# Reshaping a minibinder's interface with AlkB

The surface this binder covers on its target, alkylated DNA repair dioxygenase AlkB (the sequence may be a single domain), is a hydrophobic patch formed by neighboring helices, edged by polar side chains and loops. The 91-residue minibinder lays its first two helices across it. All structures and binding effects here are computed from a model's assessment of the interface, not measured.

Target sequence: MTERFVSRHDEPLTSNDLEICQRALDGILARLKVGKDTEEAQRAAAIIIELYRQGVHQDKQLVELAAVARGVGNPD

Starting binder: SAEQTKQNIVGVINHMLLLAQEKVEEYKATGKLSPERVIQQLENMIKVLGKLVKEMLDENPELSDEQRQEVIDAFDEFEAKVNALIEELRA

Co-folded model of the target and the binder:
Amino acid sequence: MTERFVSRHDEPLTSNDLEICQRALDGILARLKVGKDTEEAQRAAAIIIELYRQGVHQDKQLVELAAVARGVGNPD
Amino acid sequence: SAEQTKQNIVGVINHMLLLAQEKVEEYKATGKLSPERVIQQLENMIKVLGKLVKEMLDENPELSDEQRQEVIDAFDEFEAKVNALIEELRA
Repeated sequence: MTERFVSRHDEPLTSNDLEICQRALDGILARLKVGKDTEEAQRAAAIIIELYRQGVHQDKQLVELAAVARGVGNPD
Repeated sequence: SAEQTKQNIVGVINHMLLLAQEKVEEYKATGKLSPERVIQQLENMIKVLGKLVKEMLDENPELSDEQRQEVIDAFDEFEAKVNALIEELRA
């Protein structure tokens, strides 16, 4: 099974990378009360992976950036 | 390396600008949100990214003063471009 990433970075993510991204996704979905099998979850996951590839490797930072990029419920 | 770290932070800033631009293009194409709500979302992006850029700089003490200034300049450019989008929505 191969899925082609269309980005400036084509390096495959390691299992540690994916674990961080998964934790960030779980955090944003729980915070936003969005189900895993929704298009919103898929868009959040794509944003998280792209931010990770750009160098955001802390799950809390990933969650904050993805949340504001999606414009979901965080008027601080 | 410190240079790679600087390039990574600038890359995050540039990616967030792309997402801000896409948000405005989606608004223009669909009209699903009021312009006031889109503006609020863009302002929130500036605030959150600014906070996180500061945290990323603080987390990387190896960055030189010049490398830190390049990151600050990139964020300032991001803020200026997003504020221009906000002004466009207010017109």

From binder helix 1, V12, H15, M16 and L19 meet target V56, L51, L65 and I47, respectively. From helix 2, M45, V48 and L52 cover target V68 and L65. Each mutant is made from, and compared with, the best design so far: the incumbent. Changes always refer to binder residues.

## 1. L52P, M56I, E59K

In helix 2, L52 rests on target L65, M56 grazes target Q61, and E59 hydrogen-bonds to target Q58. The mutant is a poorer predicted binder. It cannot be placed reliably on the target. Proline may disrupt the helix, though the other changes could contribute.

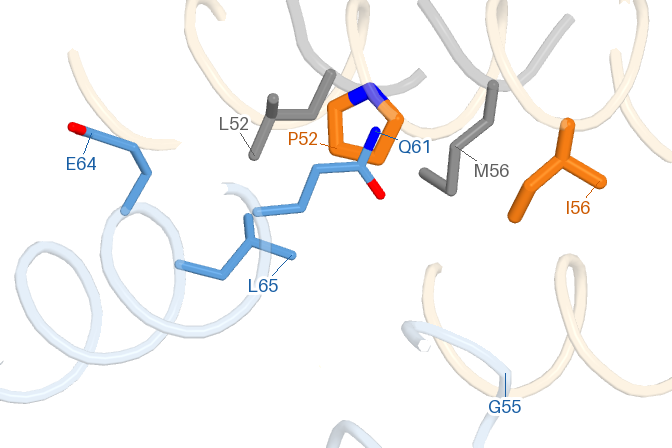
L52P and M56I near target Q61, E64 and L65, with old side chains gray, new ones orange and target residues blue. These views use one predicted model apiece and draw its polar contacts as dashes; only those that persist from model to model count as bonds in the text.

## 2. Q40I, L52I, E55D, E59Y

Along helix 2, Q40 has no steady partner, L52 meets target L65, E55 brushes target Q61, and E59 bonds to target Q58. Computed binding is about level, so the starting design stays. The mutant's pose is uncertain, leaving no contacts to explain the tie.

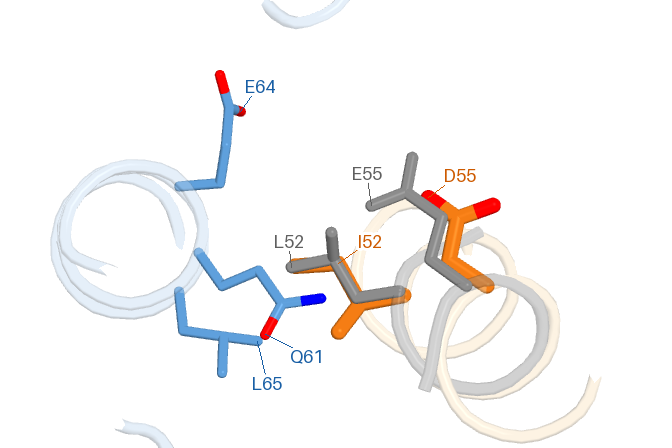
L52I and E55D beside target Q61, E64 and L65.

## 3. Q7F, V12T, Q41E, L52M

In helix 1, Q7 has no lasting contact and V12 touches target Q54 and V56. In helix 2, Q41 lies against target G71 and L52 against target L65. The result is a large predicted gain, and all four changes are carried forward.

M52 spans target Q61, E64 and L65, suggesting that flexible methionine reaches surface that leucine missed. T12 keeps target V56, E41 keeps target G71, and binder N8 picks up target Q54, while F7 finds no partner. No single change can be credited.

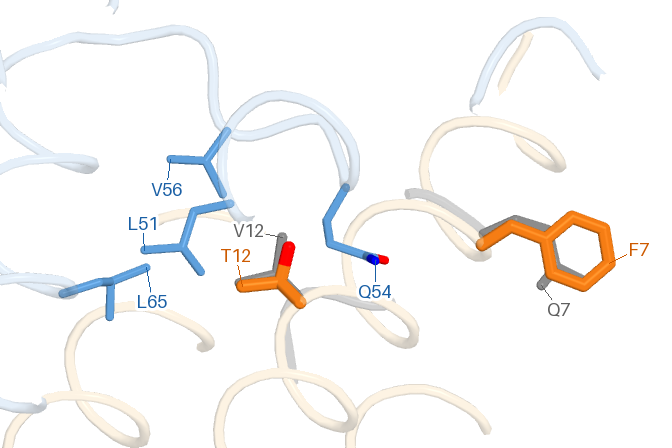
V12T and Q7F, with target L51, Q54, V56 and L65.

## 4. E26K, E41R, L49Y

E26 in helix 1 skims target R70, while in helix 2 E41 meets target G71 and L49 just reaches target L65. Computed binding drops sharply. No dependable pose emerges. Two acid-to-base swaps near a target arginine could be repulsive, and tyrosine may crowd the interface.

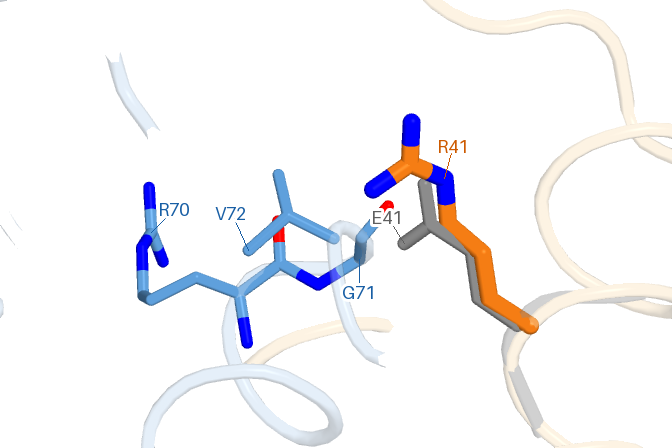
E41R overlaid on the incumbent's pose, by target R70, G71 and V72.

## 5. N8I, T12V, E22Y, M52W

N8 contacts target Q54 and G55, T12 contacts target V56, E22 in helix 1 has no steady partner, and M52 covers target Q61, E64 and L65. The set is computed to be unfavorable.

W52 hydrogen-bonds to target Q61 but gives up target E64, and binder E59 loses its bond to target Q58. I8 retains only target G55, and V12 makes only glancing contacts. These losses may outweigh a new contact between binder N44 and target P75.

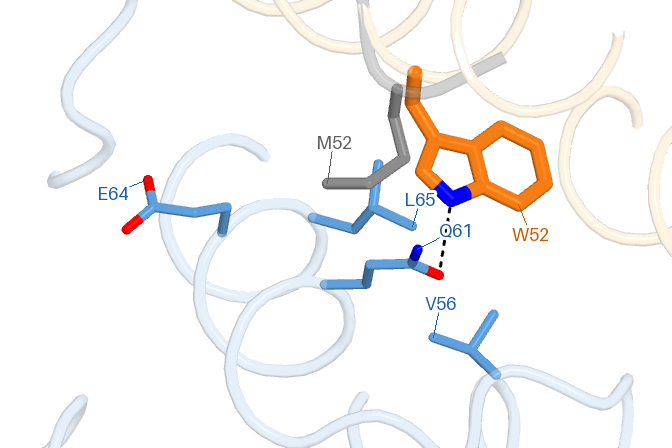
M52W among target V56, Q61, E64 and L65.

## 6. G11Q, E22W, M45R

G11 in helix 1 lightly touches target Q54, E22 is unengaged, and M45 sits on target V68 and A69. This mutant is a much poorer predicted binder. Its placement is unresolved, but putting charged arginine on that nonpolar patch is a plausible cost.

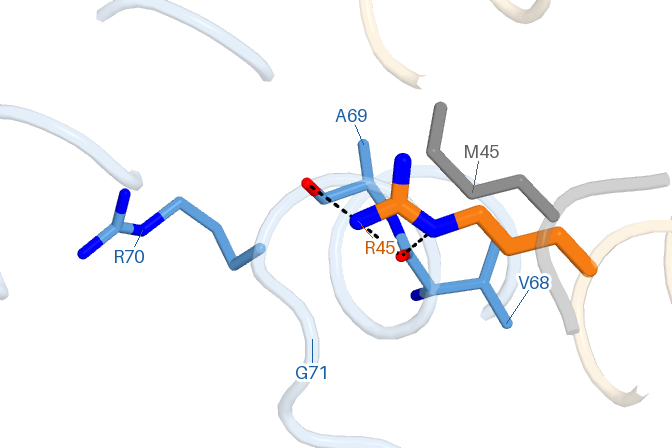
M45R facing target V68, A69 and R70.

## 7. E22S, K23R, L49M

E22 still lacks a partner, K23 in helix 1 hydrogen-bonds to the backbone of target A69, and L49 grazes target L65. Computed binding goes up, making this the incumbent.

M49 now settles against target L65, and R23 lies along target R70 despite their like charges. S22 makes no steady contact. Added packing may explain the gain, though the changes are not separated.

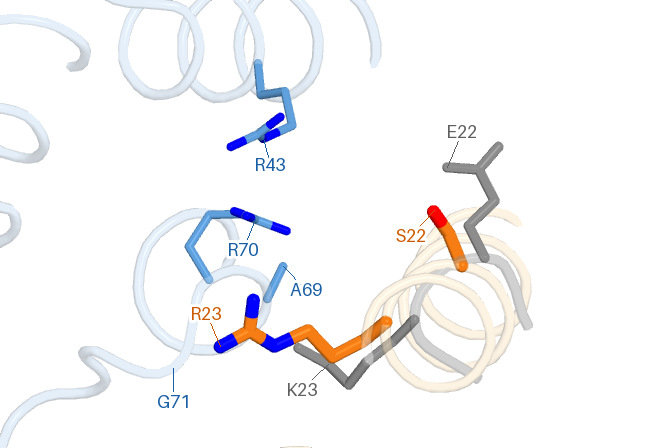
K23R and E22S, with target R43, A69 and R70.

## 8. H15Y, R23K, E26D, E41K

H15 leans on target E50, R23 on target R70, and E41 on target G71. E26 now forms a salt bridge with target R70, although it is also near acidic target E40. Together the changes are predicted to impair binding.

Y15 adds target L51 and K41 stays by target G71, but K23 makes only faint contacts and D26 loses the bridge, probably because aspartate is shorter. Binder R37 also loses a hydrogen bond to the target backbone, and M49 leaves target L65.

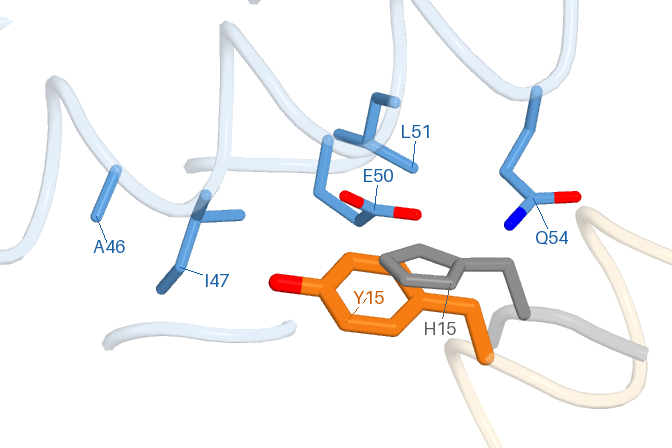
H15Y beside target I47, E50 and L51.

## 9. E55S

E55 makes only marginal contact with target Q61. Changing it alone brings a large predicted loss. The mutant has no trustworthy pose, and the old contact does not explain so large an effect. Serine's weaker preference for helices might contribute.

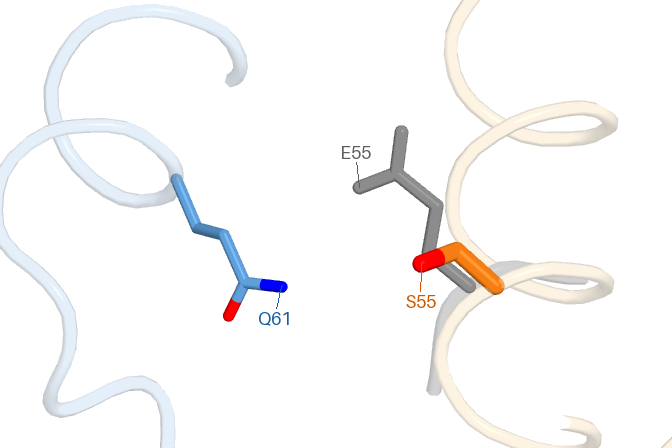
E55S overlaid on the incumbent's pose, near target Q61.

## 10. R37G, E41D, M56R, E59K

In helix 2, R37 hydrogen-bonds to the backbone of target G71, a residue E41 also touches. M56 brushes target V56 and Q61, and E59 bonds to target Q58 and Q61. The combination is computed to be strongly unfavorable. No clear binding geometry remains, perhaps because polar contacts at both ends of the helix are disturbed together.

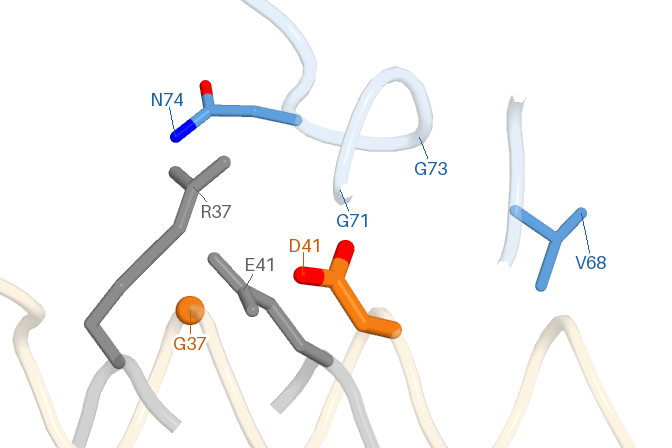
E41D and R37G near target V68, G71 and N74.

## 11. L19F, M52E, E55F, M56L

L19 nestles against target I47 and A69, and M52 against target Q61, E64 and L65. E55 and M56 both skim target Q61. Computed binding falls steeply. With the pose uncertain, one guess is that E52 repels target E64 while covering target L65 poorly.

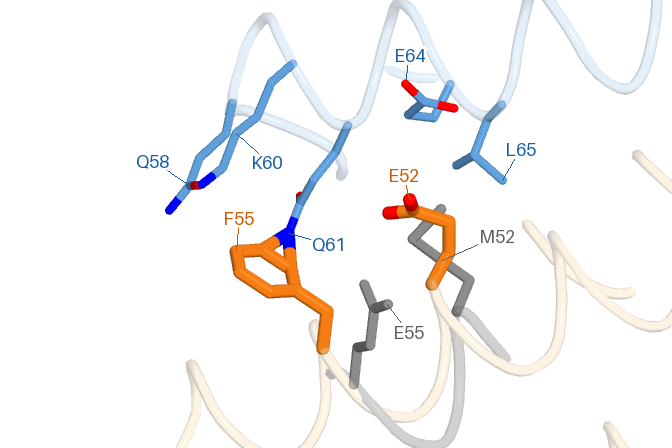
M52E and E55F by target Q61, E64 and L65.

## 12. R37M

R37 donates a hydrogen bond to the backbone of target G71. Methionine here gives a predicted loss. M37 has no steady contact, and its side chain cannot donate that bond. As the only change, it suggests that arginine's hold on the target loop matters.

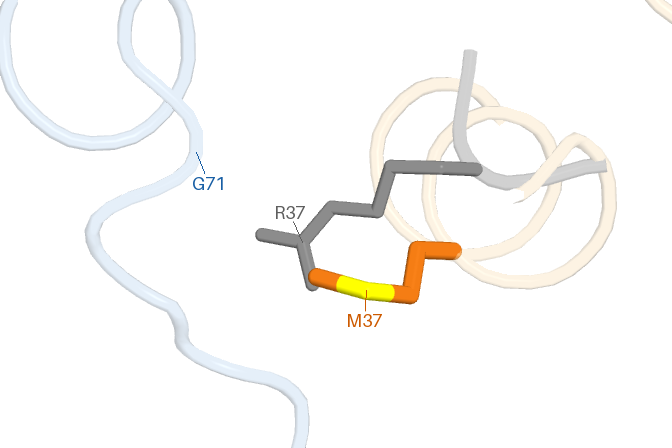
R37M and target G71.

## 13. G11R, M16A, L19F, E41R

G11 grazes target Q54, M16 covers target L65, L19 meets target I47 and A69, and E41 touches target G71. These changes are predicted to impair binding severely. The binder finds no reliable position. Shrinking one central hydrophobic residue while enlarging another may spoil the fit, though either arginine could also be responsible.

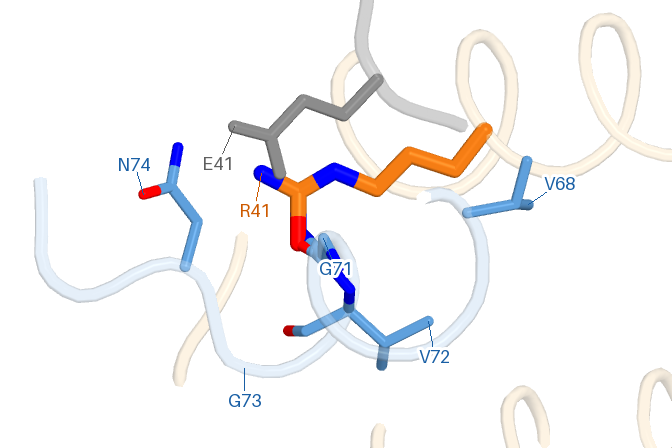
E41R with target V68, G71 and N74.

## 14. Q4N, E26D, E41R

Q4, early in helix 1, just reaches target R8. E26 pairs with target R70, and E41 rests on target G71. The mutant is a far poorer predicted binder.

The pose shifts, and R41 hydrogen-bonds to the backbone of target G71 and N74. However, the salt bridge disappears, along with binder R37's hydrogen bond and M49's contact with target L65. The new bonds apparently fail to compensate.

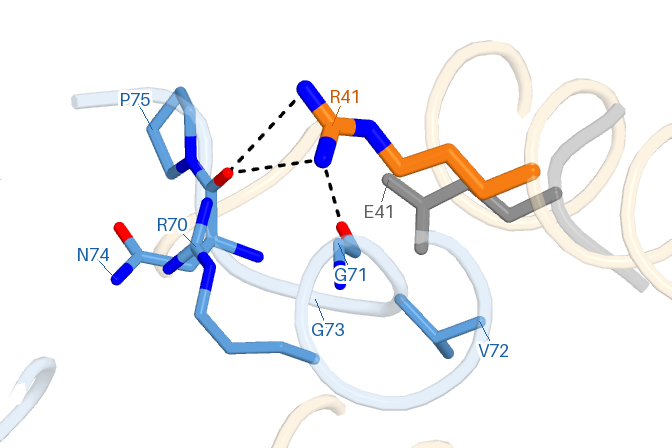
E41R alongside target G71, V72 and N74.

## 15. M52Y

M52 lies across target Q61, E64 and L65. Tyrosine is computed to be favorable, and this mutant becomes the incumbent.

Y52 keeps target Q61 and L65 and trades target E64 for V56. Binder M16, K47 and V48 gain contacts with target V68, P75 and E64, respectively, while binder N8, M49 and E59 each give one up. The ring probably suits this partly nonpolar site and reseats the helices. Size alone may not suffice, since tryptophan was part of a predicted loss.

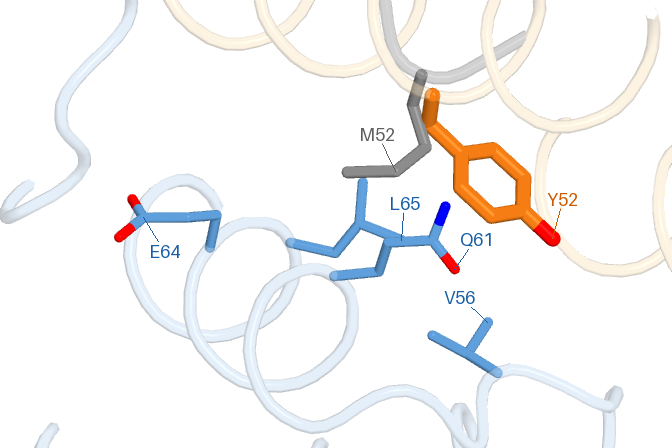
M52Y amid target V56, Q61, E64 and L65.

## 16. E59Q

E59 hydrogen-bonds to target Q58. Computed binding is essentially unchanged, and the incumbent keeps glutamate. Q59 bonds to the same partner, suggesting that the negative charge is dispensable here.

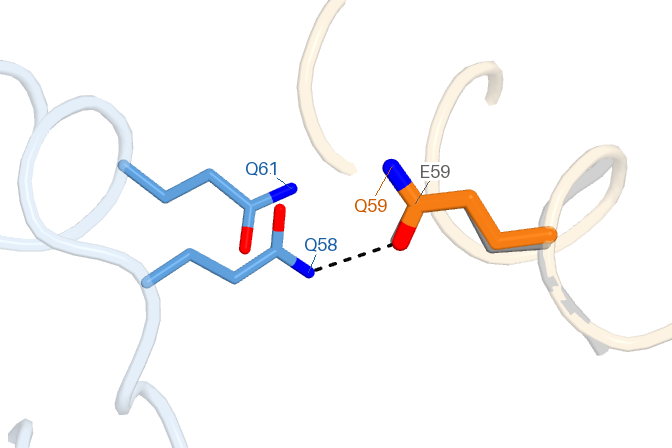
E59Q near target Q58 and Q61.

## 17. R23K, Y52V, E59Q

R23 lies along target R70, Y52 covers target V56, Q61 and L65, and E59 bonds to target Q58. Computed binding goes down.

V52 no longer reaches target V56. K23 regains the backbone of target A69 and binder K51 pairs with target E64, but binder E26 loses its salt bridge, and M16 and L19 lose some packing. Because E59Q alone is neutral, the other two changes are the likelier causes.

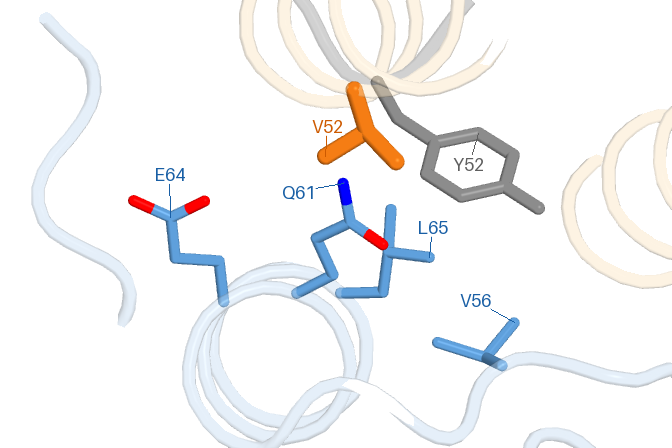
Y52V with target V56, Q61, E64 and L65.

## 18. H15Y, E26D, E41K

H15 touches target E50, E26 bridges to target R70, and E41 sits against target G71. The outcome is a large predicted loss.

Y15 adds target L51, and K41 bonds to the backbone of target G71, while binder R37 loses that bond and D26 loses the salt bridge. Both interactions also vanish in mutants 8 and 14, hinting at a shared cause.

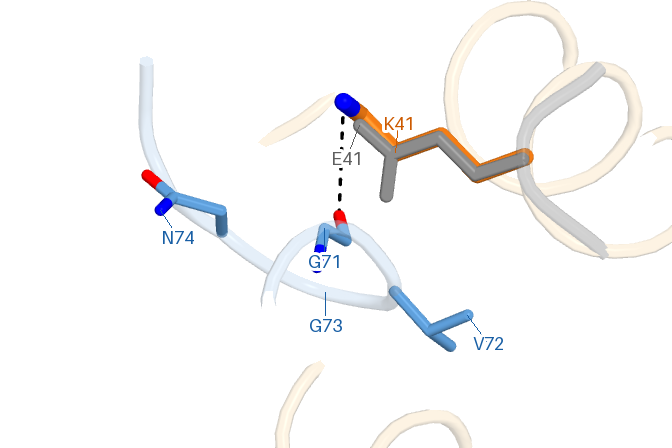
E41K beside target G71, V72 and N74.

## What this target wants from a binder

The best design is mutant 15, a far better predicted binder than the start, with a confidently modelled interface. It carries Q7F, V12T, E22S, K23R, Q41E, L49M and L52Y.

Final binder: SAEQTKFNIVGTINHMLLLAQSRVEEYKATGKLSPERVIQELENMIKVMGKYVKEMLDENPELSDEQRQEVIDAFDEFEAKVNALIEELRA

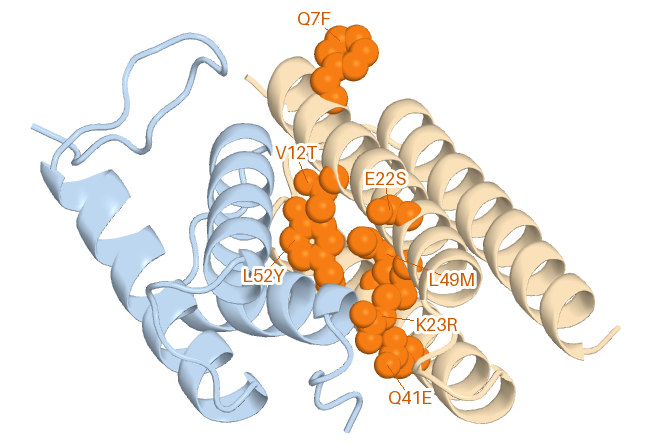
The final complex, with the target pale blue, the binder pale orange and side chains that differ from the start as orange spheres.

The predictions favor a nonpolar center, with binder M16, L19, M45 and V48 covering target I47, L65, V68 and A69. At binder position 52 they favor tyrosine, which spans target V56, Q61 and L65 and gives a predicted gain on its own.

Around that center, they favor long polar side chains: R37 for the backbone of target G71, E55 for target Q61, and glutamate or glutamine at 59 for target Q58. Single changes support each choice. Keeping binder E26, which pairs with target R70, and binder E41 also looks favorable, though that evidence comes only from combined changes.

The predictions argue against methionine at binder position 37 and serine at 55. More tentatively, they disfavor proline within helix 2, charged residues at 45 or 52, a shorter acid at 26 and a basic residue at 41, even when it makes new hydrogen bonds.